Recognition of a DUF1330 domain by a nanobody

The target, a DUF1330 domain-containing protein from Actinomycetes, poses a problem of mixed chemistry. At the site considered here, leucines and alanines on a helical face sit among long polar and charged side chains, beside a strand carrying a tyrosine and two arginines. A binder has to cover the nonpolar surface while leaving nearby charges either solvated or paired. All structures here are computed, and every binding outcome rests on a prediction of the interface rather than a measurement.

Target sequence: MTAYVIAEAKHLDTPEVRRYRELAQASIALYGGRYLVRGALPDALEGDWPDGNRMTVIEFPSLEQAKTWYASPEYEQARATRSDLSGRRMLFIEGLAQQPD

Starting nanobody sequence: EVQLLESGGGEVQPGGSLRLSCAASGFTLNTFLTSWYRQAPGKQREWVSIITRDGFTIYAESVKGRFTISRDNAKNTLYLQMSSLRAEDTAVYYCARFSEASDSGGGYYFFFYWGQGTLVTVKP

Predicted structure:
Amino acid sequence: MTAYVIAEAKHLDTPEVRRYRELAQASIALYGGRYLVRGALPDALEGDWPDGNRMTVIEFPSLEQAKTWYASPEYEQARATRSDLSGRRMLFIEGLAQQPD
Amino acid sequence: EVQLLESGGGEVQPGGSLRLSCAASGFTLNTFLTSWYRQAPGKQREWVSIITRDGFTIYAESVKGRFTISRDNAKNTLYLQMSSLRAEDTAVYYCARFSEASDSGGGYYFFFYWGQGTLVTVKP
Repeated sequence: MTAYVIAEAKHLDTPEVRRYRELAQASIALYGGRYLVRGALPDALEGDWPDGNRMTVIEFPSLEQAKTWYASPEYEQARATRSDLSGRRMLFIEGLAQQPD
Repeated sequence: EVQLLESGGGEVQPGGSLRLSCAASGFTLNTFLTSWYRQAPGKQREWVSIITRDGFTIYAESVKGRFTISRDNAKNTLYLQMSSLRAEDTAVYYCARFSEASDSGGGYYFFFYWGQGTLVTVKP
């Protein structure tokens, strides 16, 4: 079943974060992920949203594939370019079953 | 049109050195993330090294300290300098450019353009 990785993070524009994003995007591509939302600022019409926080949504063919990507050497190298990952949220969730017809 | 042409492969003894080249055409090399991958017979394609647009380099643990990725922007060419070669380095080596596309469903995905590959054989 299709799965989604939902990430929330502060927007930073540093060389470290730019390198992380570039490497993370490449690792996602290698494992069959595609972006549905890429670092977008949500409209918080109900409830509170931390000011300036951005949302990313990535679709994977399955939850197993998404977790394989997360544990991959390619993504590990991307993570290693950042000194601080605190204040991030990354959630892995399975979507609804799709009917072939 | 985007083309990547690898060269420099061949046979080498264990402990030897080779330099692979990837001539790029149809784009400017340093405006994209570019990389080397390899595929040994019967195995998955695996990454070897990546150079980011701003020149930051990373390496797979299995090649760290032995391989160096670099580029020559005047020649629009990506290189992989390989040293201390081992039998397990035997593979077809591919040059790749990281690319972006959108689809009709409103999503983005990233993919690699691949060259045809160059064979490196490290004798047993």

Numbering runs sequentially along each chain and follows no antibody scheme. In the starting model, the binder's CDR1 and CDR2 loops meet target Arg19, Glu22 and Leu23, while CDR3 reaches from target Gln25 and Ala26 to the strand residues Arg34, Tyr35 and Arg38. Each variant is made from the best design so far, called the parent sequence.

The first variant is Phe56Asp/Phe112Leu. Binder Phe56, in CDR2, lies against target Arg19, and Phe112, in CDR3, covers target Ala26 and Leu30. The computed verdict is a large loss. No reliable bound arrangement emerges, so new contacts cannot be assigned. Removing two aromatic rings may cost too much packing, but the effects cannot be separated.

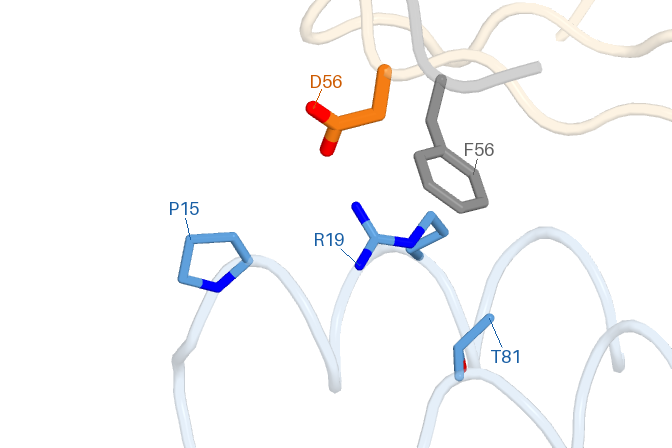
Phe56Asp near target Pro15, Arg19 and Thr81, with the old side chain gray, the new one orange and target residues blue. In every panel, a dashed line is a polar contact in that particular model; the text follows the consensus of the predictions, so the two can differ.

Phe110Gln replaces a CDR3 ring that rests on target Gln25, Tyr35 and Arg38. In its presence, predicted binding appears diminished. The glutamine finds no stable partner and the binder shifts. Binder Tyr108 loses its backbone hydrogen bond to target Tyr35, and binder Asp103 trades its salt bridge with target Arg34 for one with Arg21. The ring probably helps hold CDR3 against the strand.

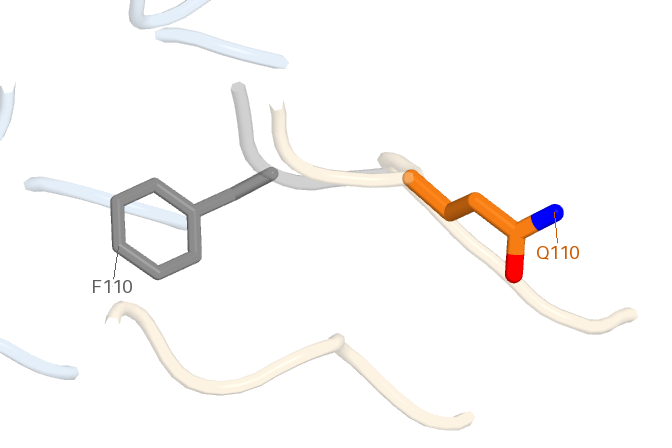
Phe110Gln, with the old binder laid onto the new pose and no target residue close enough to draw.

Ile58Phe/Phe110Ile alters the same ring together with a CDR2 isoleucine that touches target Leu23 and Gln77. For this pair, the model expects binding to fall sharply. The binder cannot be placed with confidence, and this variant alone does not show which substitution is responsible.

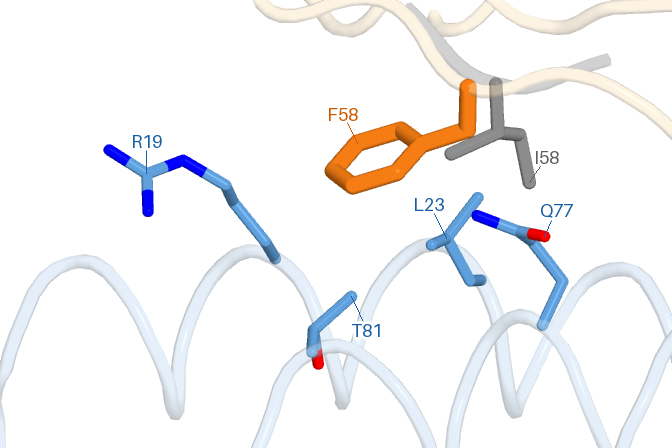
Ile58Phe in the double variant, with target Arg19, Leu23, Gln77 and Thr81.

Ile58Phe on its own changes only the residue facing target Leu23 and Gln77. The predicted verdict is a large loss, again without a dependable pose. This substitution is therefore enough to disrupt the modelled complex, perhaps because a rigid ring fits poorly in the space the branched isoleucine occupies.

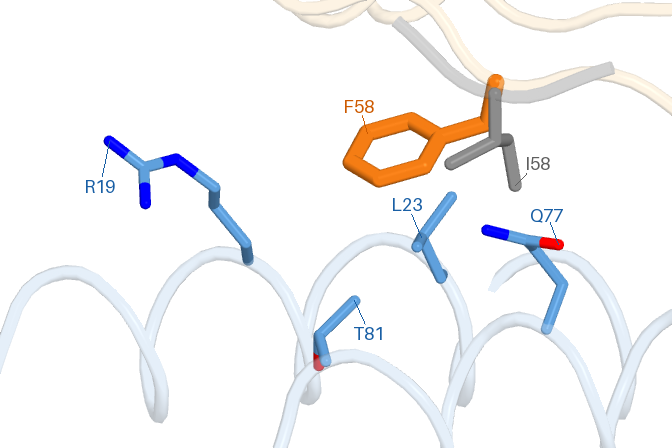
Ile58Phe alone, with target Arg19, Leu23, Gln77 and Thr81.

Phe56Leu exchanges the ring lying against target Arg19 for a smaller aliphatic group. With leucine present, modelled binding appears greatly diminished, and no trustworthy complex forms. Hydrophobicity alone seems insufficient here, possibly because a flat aromatic face gives better support to an arginine side chain. The starting design remains the parent sequence.

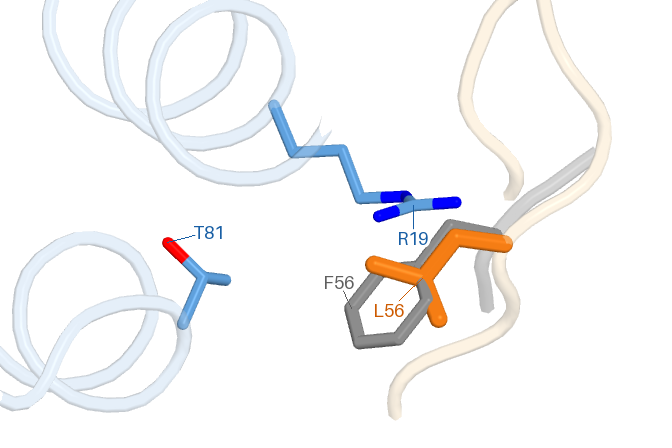
Phe56Leu beside target Arg19 and Thr81.

Phe56Tyr/Phe98Leu adds a hydroxyl to the ring on target Arg19 and trims a CDR3 residue that covers target Gln25 and Ala26. For these substitutions, the model expects binding to rise. Tyr56 keeps the Arg19 contact and also reaches target Leu23 and Thr81, while Leu98 retains both partners of the phenylalanine. The wider reach of Tyr56 is a plausible cause, though leucine may also fit the helix more comfortably. Both substitutions enter the parent sequence.

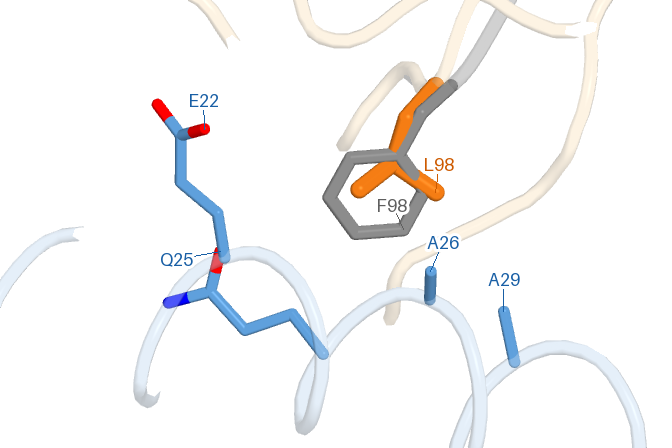
Phe98Leu against target Glu22, Gln25, Ala26 and Ala29.

Ile58Leu/Phe112Tyr alters the isoleucine, now resting on target Gln77, and the ring over target Ala26 and Leu30. The computed verdict is a loss. Leu58 touches target Leu23 instead of Gln77, and Tyr112 keeps only Leu30. A hydroxyl may be unwelcome on this nonpolar patch, but the altered branching at position 58 could equally be responsible.

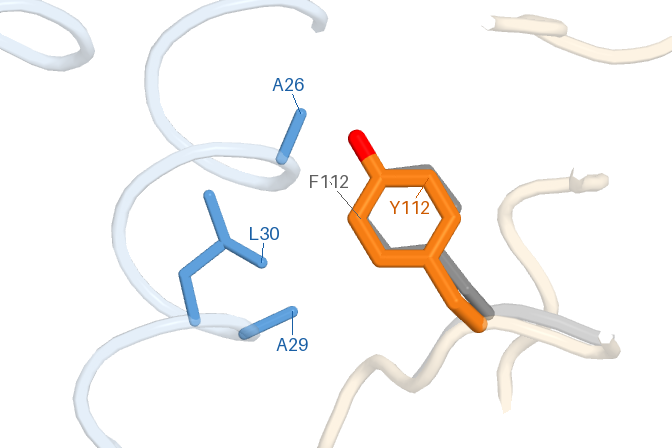
Phe112Tyr over target Ala26, Ala29 and Leu30.

Phe110Glu puts a carboxylate where the binder's ring meets target Gln25, Tyr35 and Arg38. In its presence, predicted binding appears much weaker. Glu110 hydrogen bonds to Gln25 and touches target Ala29 and Tyr35, but forms no salt bridge with Arg38. The bridge from binder Asp103 to target Arg34 also disappears. The new hydrogen bond probably cannot repay the loss of the ring and the cost of partly burying a charge.

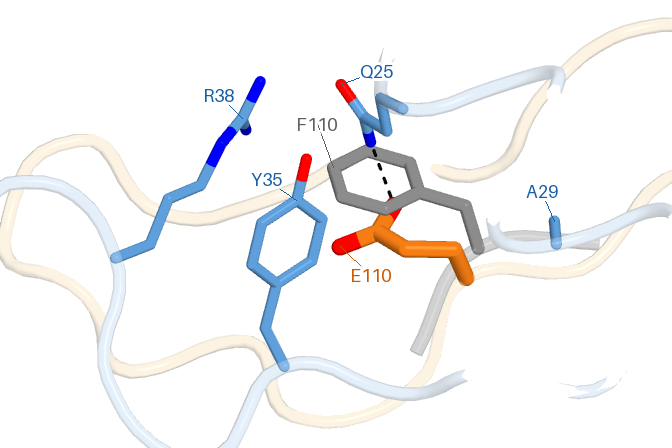
Phe110Glu among target Gln25, Ala29, Tyr35 and Arg38.

Ile58Tyr/Phe110Leu enlarges the residue on target Gln77 and replaces the ring on target Gln25, Tyr35 and Arg38 with an aliphatic group. Here the model expects binding to fall. Tyr58 contacts target Leu23, Gln77 and Thr81, but binder Tyr56 loses Leu23 and Thr81, and binder Thr52 loses Leu23. Leu110 gains target Ala29 and gives up Arg38. The two CDR2 tyrosines seem to compete for one surface, although the missing ring at position 110 may also contribute.

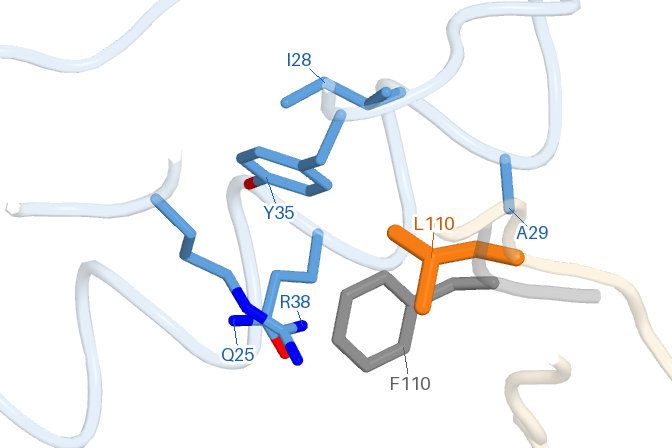
Phe110Leu among target Gln25, Ile28, Ala29, Tyr35 and Arg38.

Glu100Gln removes the charge from a CDR3 residue that pairs with target Arg38 in the starting model but only grazes it in the current parent. The predicted verdict is neutral. Gln100 is just as peripheral, and binder Phe110 loses its contact with Arg38 at no evident cost. The charge seems to contribute little in this background, and the parent sequence keeps its glutamate.

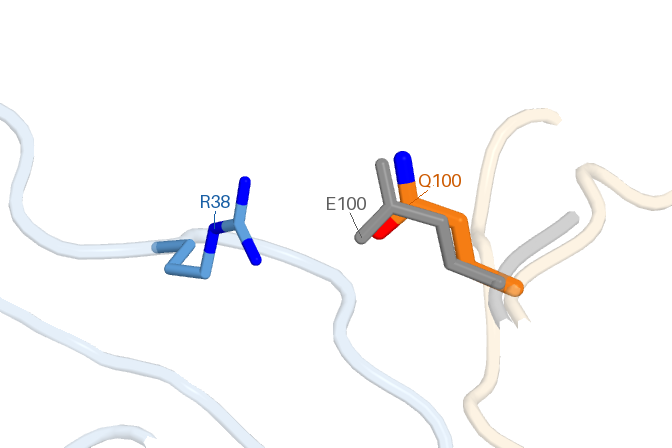
Glu100Gln near target Arg38.

Phe110Tyr adds a hydroxyl to the ring set against target Gln25, Tyr35 and Arg38. With tyrosine present, computed binding appears essentially unaffected. Tyr110 still lies against Gln25 and Tyr35, and it hydrogen bonds to Gln25 and Arg38. The ring probably preserves the important packing, while the new bonds roughly offset those given up with water. Phenylalanine stays in the parent sequence.

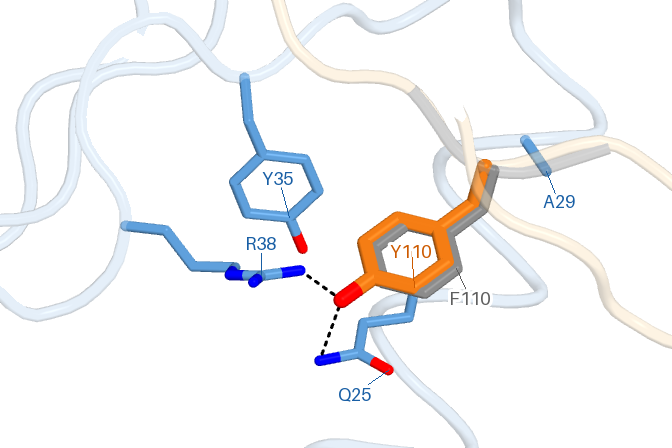
Phe110Tyr among target Gln25, Ala29, Tyr35 and Arg38.

Tyr109Trp enlarges a CDR3 aromatic that makes only glancing contact with target Gly33 and Arg34. For this substitution, the model expects binding to rise. Trp109 settles against both residues. Glycine leaves the target backbone exposed, and the broad indole can probably cover that flat patch and the adjoining arginine together. Trp109 is carried into the parent sequence.

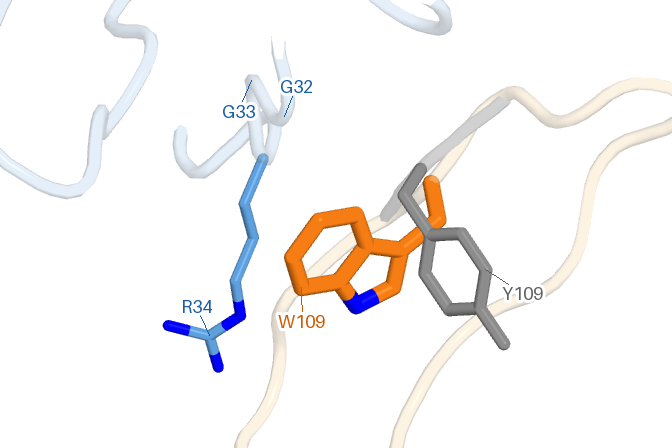
Tyr109Trp beside target Gly32, Gly33 and Arg34.

Phe110Gln recurs in this new background, where the ring still touches target Gln25, Tyr35 and Arg38. The computed verdict is a large loss. This time the glutamine contacts target Gln25, Ala29 and Tyr35, but binder Trp109 slips off target Gly33. Target Arg34 also loses its salt bridge with binder Asp103 and a hydrogen bond with the backbone of binder Gly105. Once more, the ring appears to position other parts of the loop.

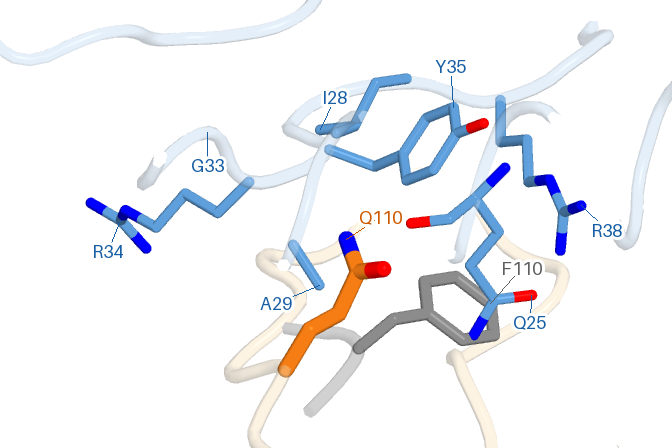
Phe110Gln with target Gln25, Ile28, Ala29, Gly33, Arg34, Tyr35 and Arg38.

Leu33Tyr/Gly107Ile changes a CDR1 leucine that sits on target Glu22 and Ala26, and a CDR3 glycine that skims target Arg34, Tyr35 and Leu36. In the presence of both, predicted binding appears greatly diminished. The pose is too uncertain for contacts to explain the result. Crowding at the helix and strain in the loop are both possible.

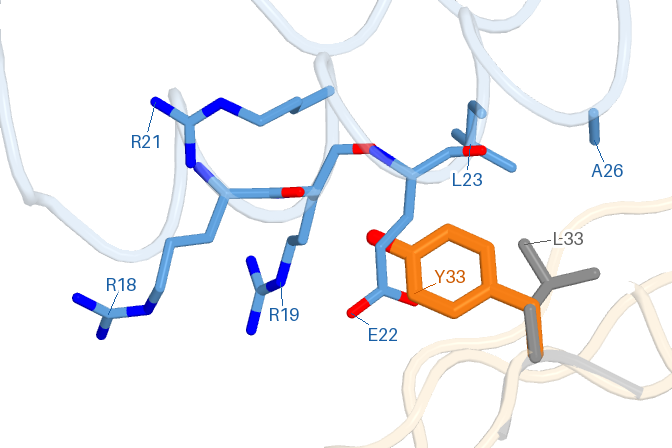
Leu33Tyr laid onto the earlier design's pose, with target Arg18, Arg19, Arg21, Glu22, Leu23 and Ala26.

Asp103Glu/Gly107Gln lengthens the CDR3 acid paired with target Arg34 and gives a side chain to the glycine beside the target strand. For this pair, the model expects binding to fall steeply. Glu103 keeps the salt bridge, and Gln107 touches target Leu36 and hydrogen bonds to target Glu59. However, binder Gly105 loses its bond to Arg34, binder Trp109 leaves target Gly33, and binder Asp54 comes close to the like charge of target Glu22. The added contacts seem to come at the expense of the loop's fit, though neither substitution can be singled out.

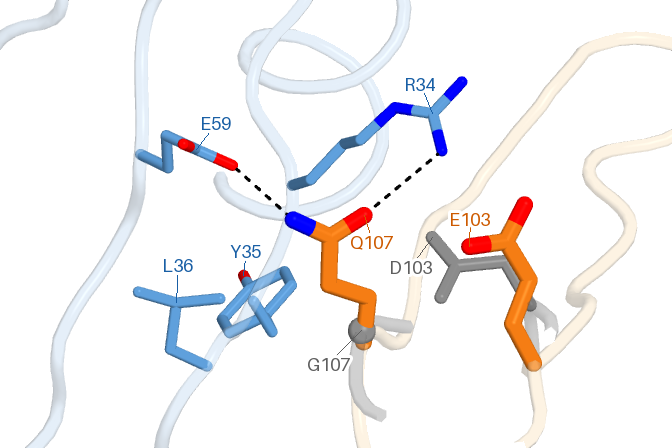
Gly107Gln and Asp103Glu with target Arg34, Tyr35, Leu36 and Glu59.

Tyr59Phe/Gly106Val alters a CDR2 tyrosine that brushes target Gln77 and a CDR3 glycine in light contact with target Arg34 and Tyr35. The predicted verdict is a large loss. Phe59 remains marginal and Val106 scarcely reaches target Leu36, while binder Gly105 and Trp109 again lose their respective holds on target Arg34 and Gly33. Valine may forbid a backbone conformation open to glycine, but an effect of Phe59 cannot be excluded.

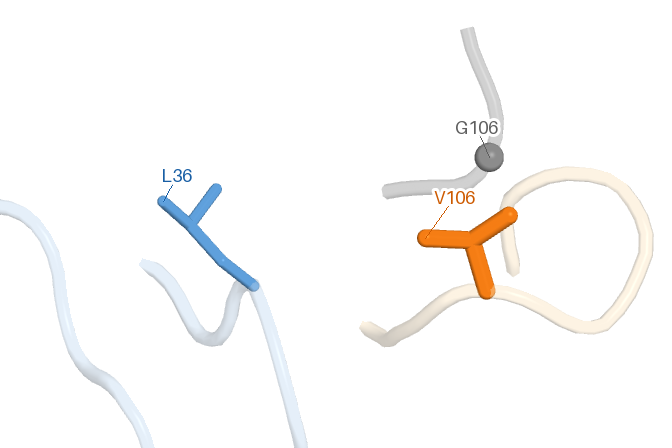
Gly106Val near target Leu36, with the old binder laid onto the new pose.

The best design overall carries Phe56Tyr/Phe98Leu/Tyr109Trp. Its interface is modelled with confidence, and it is predicted to bind far better than the starting nanobody.

Final sequence: EVQLLESGGGEVQPGGSLRLSCAASGFTLNTFLTSWYRQAPGKQREWVSIITRDGYTIYAESVKGRFTISRDNAKNTLYLQMSSLRAEDTAVYYCARLSEASDSGGGYWFFFYWGQGTLVTVKP

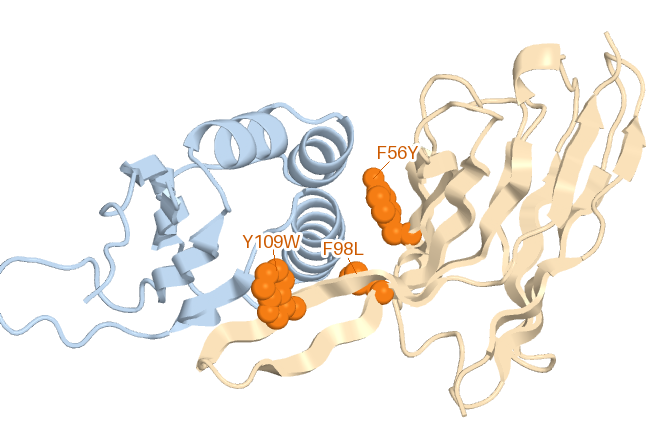
The whole final complex, with the target pale blue, the binder pale orange and side chains that differ from the start as orange spheres.

On this target's helices, the predictions favor closely fitted side chains. These are an aromatic at binder position 56 against target Arg19, isoleucine at 58 against target Leu23 and Gln77, and the nonpolar Leu33, Leu98 and Phe112 around target Ala26. Tyr56 and Leu98 are supported only as a pair, and positions 33 and 112 are never varied alone. Binder Arg53 and Asp54 pair with target Glu22 and Arg19 in the final model, though their importance is untested.

Along the strand, the predictions favor tryptophan at binder position 109, over target Gly33 and Arg34, and phenylalanine or tyrosine at 110, against target Gln25 and Tyr35. They also favor a loop that keeps binder Asp103 and Gly105 bonded to target Arg34, and the backbone of binder Tyr108 bonded to target Tyr35. They disfavor losing the ring at 56, adding one at 58, placing glutamine or glutamate at 110 and, less certainly, replacing the glycines at 106 and 107. Throughout these models, a new contact is worth little when it displaces those its neighbors already make.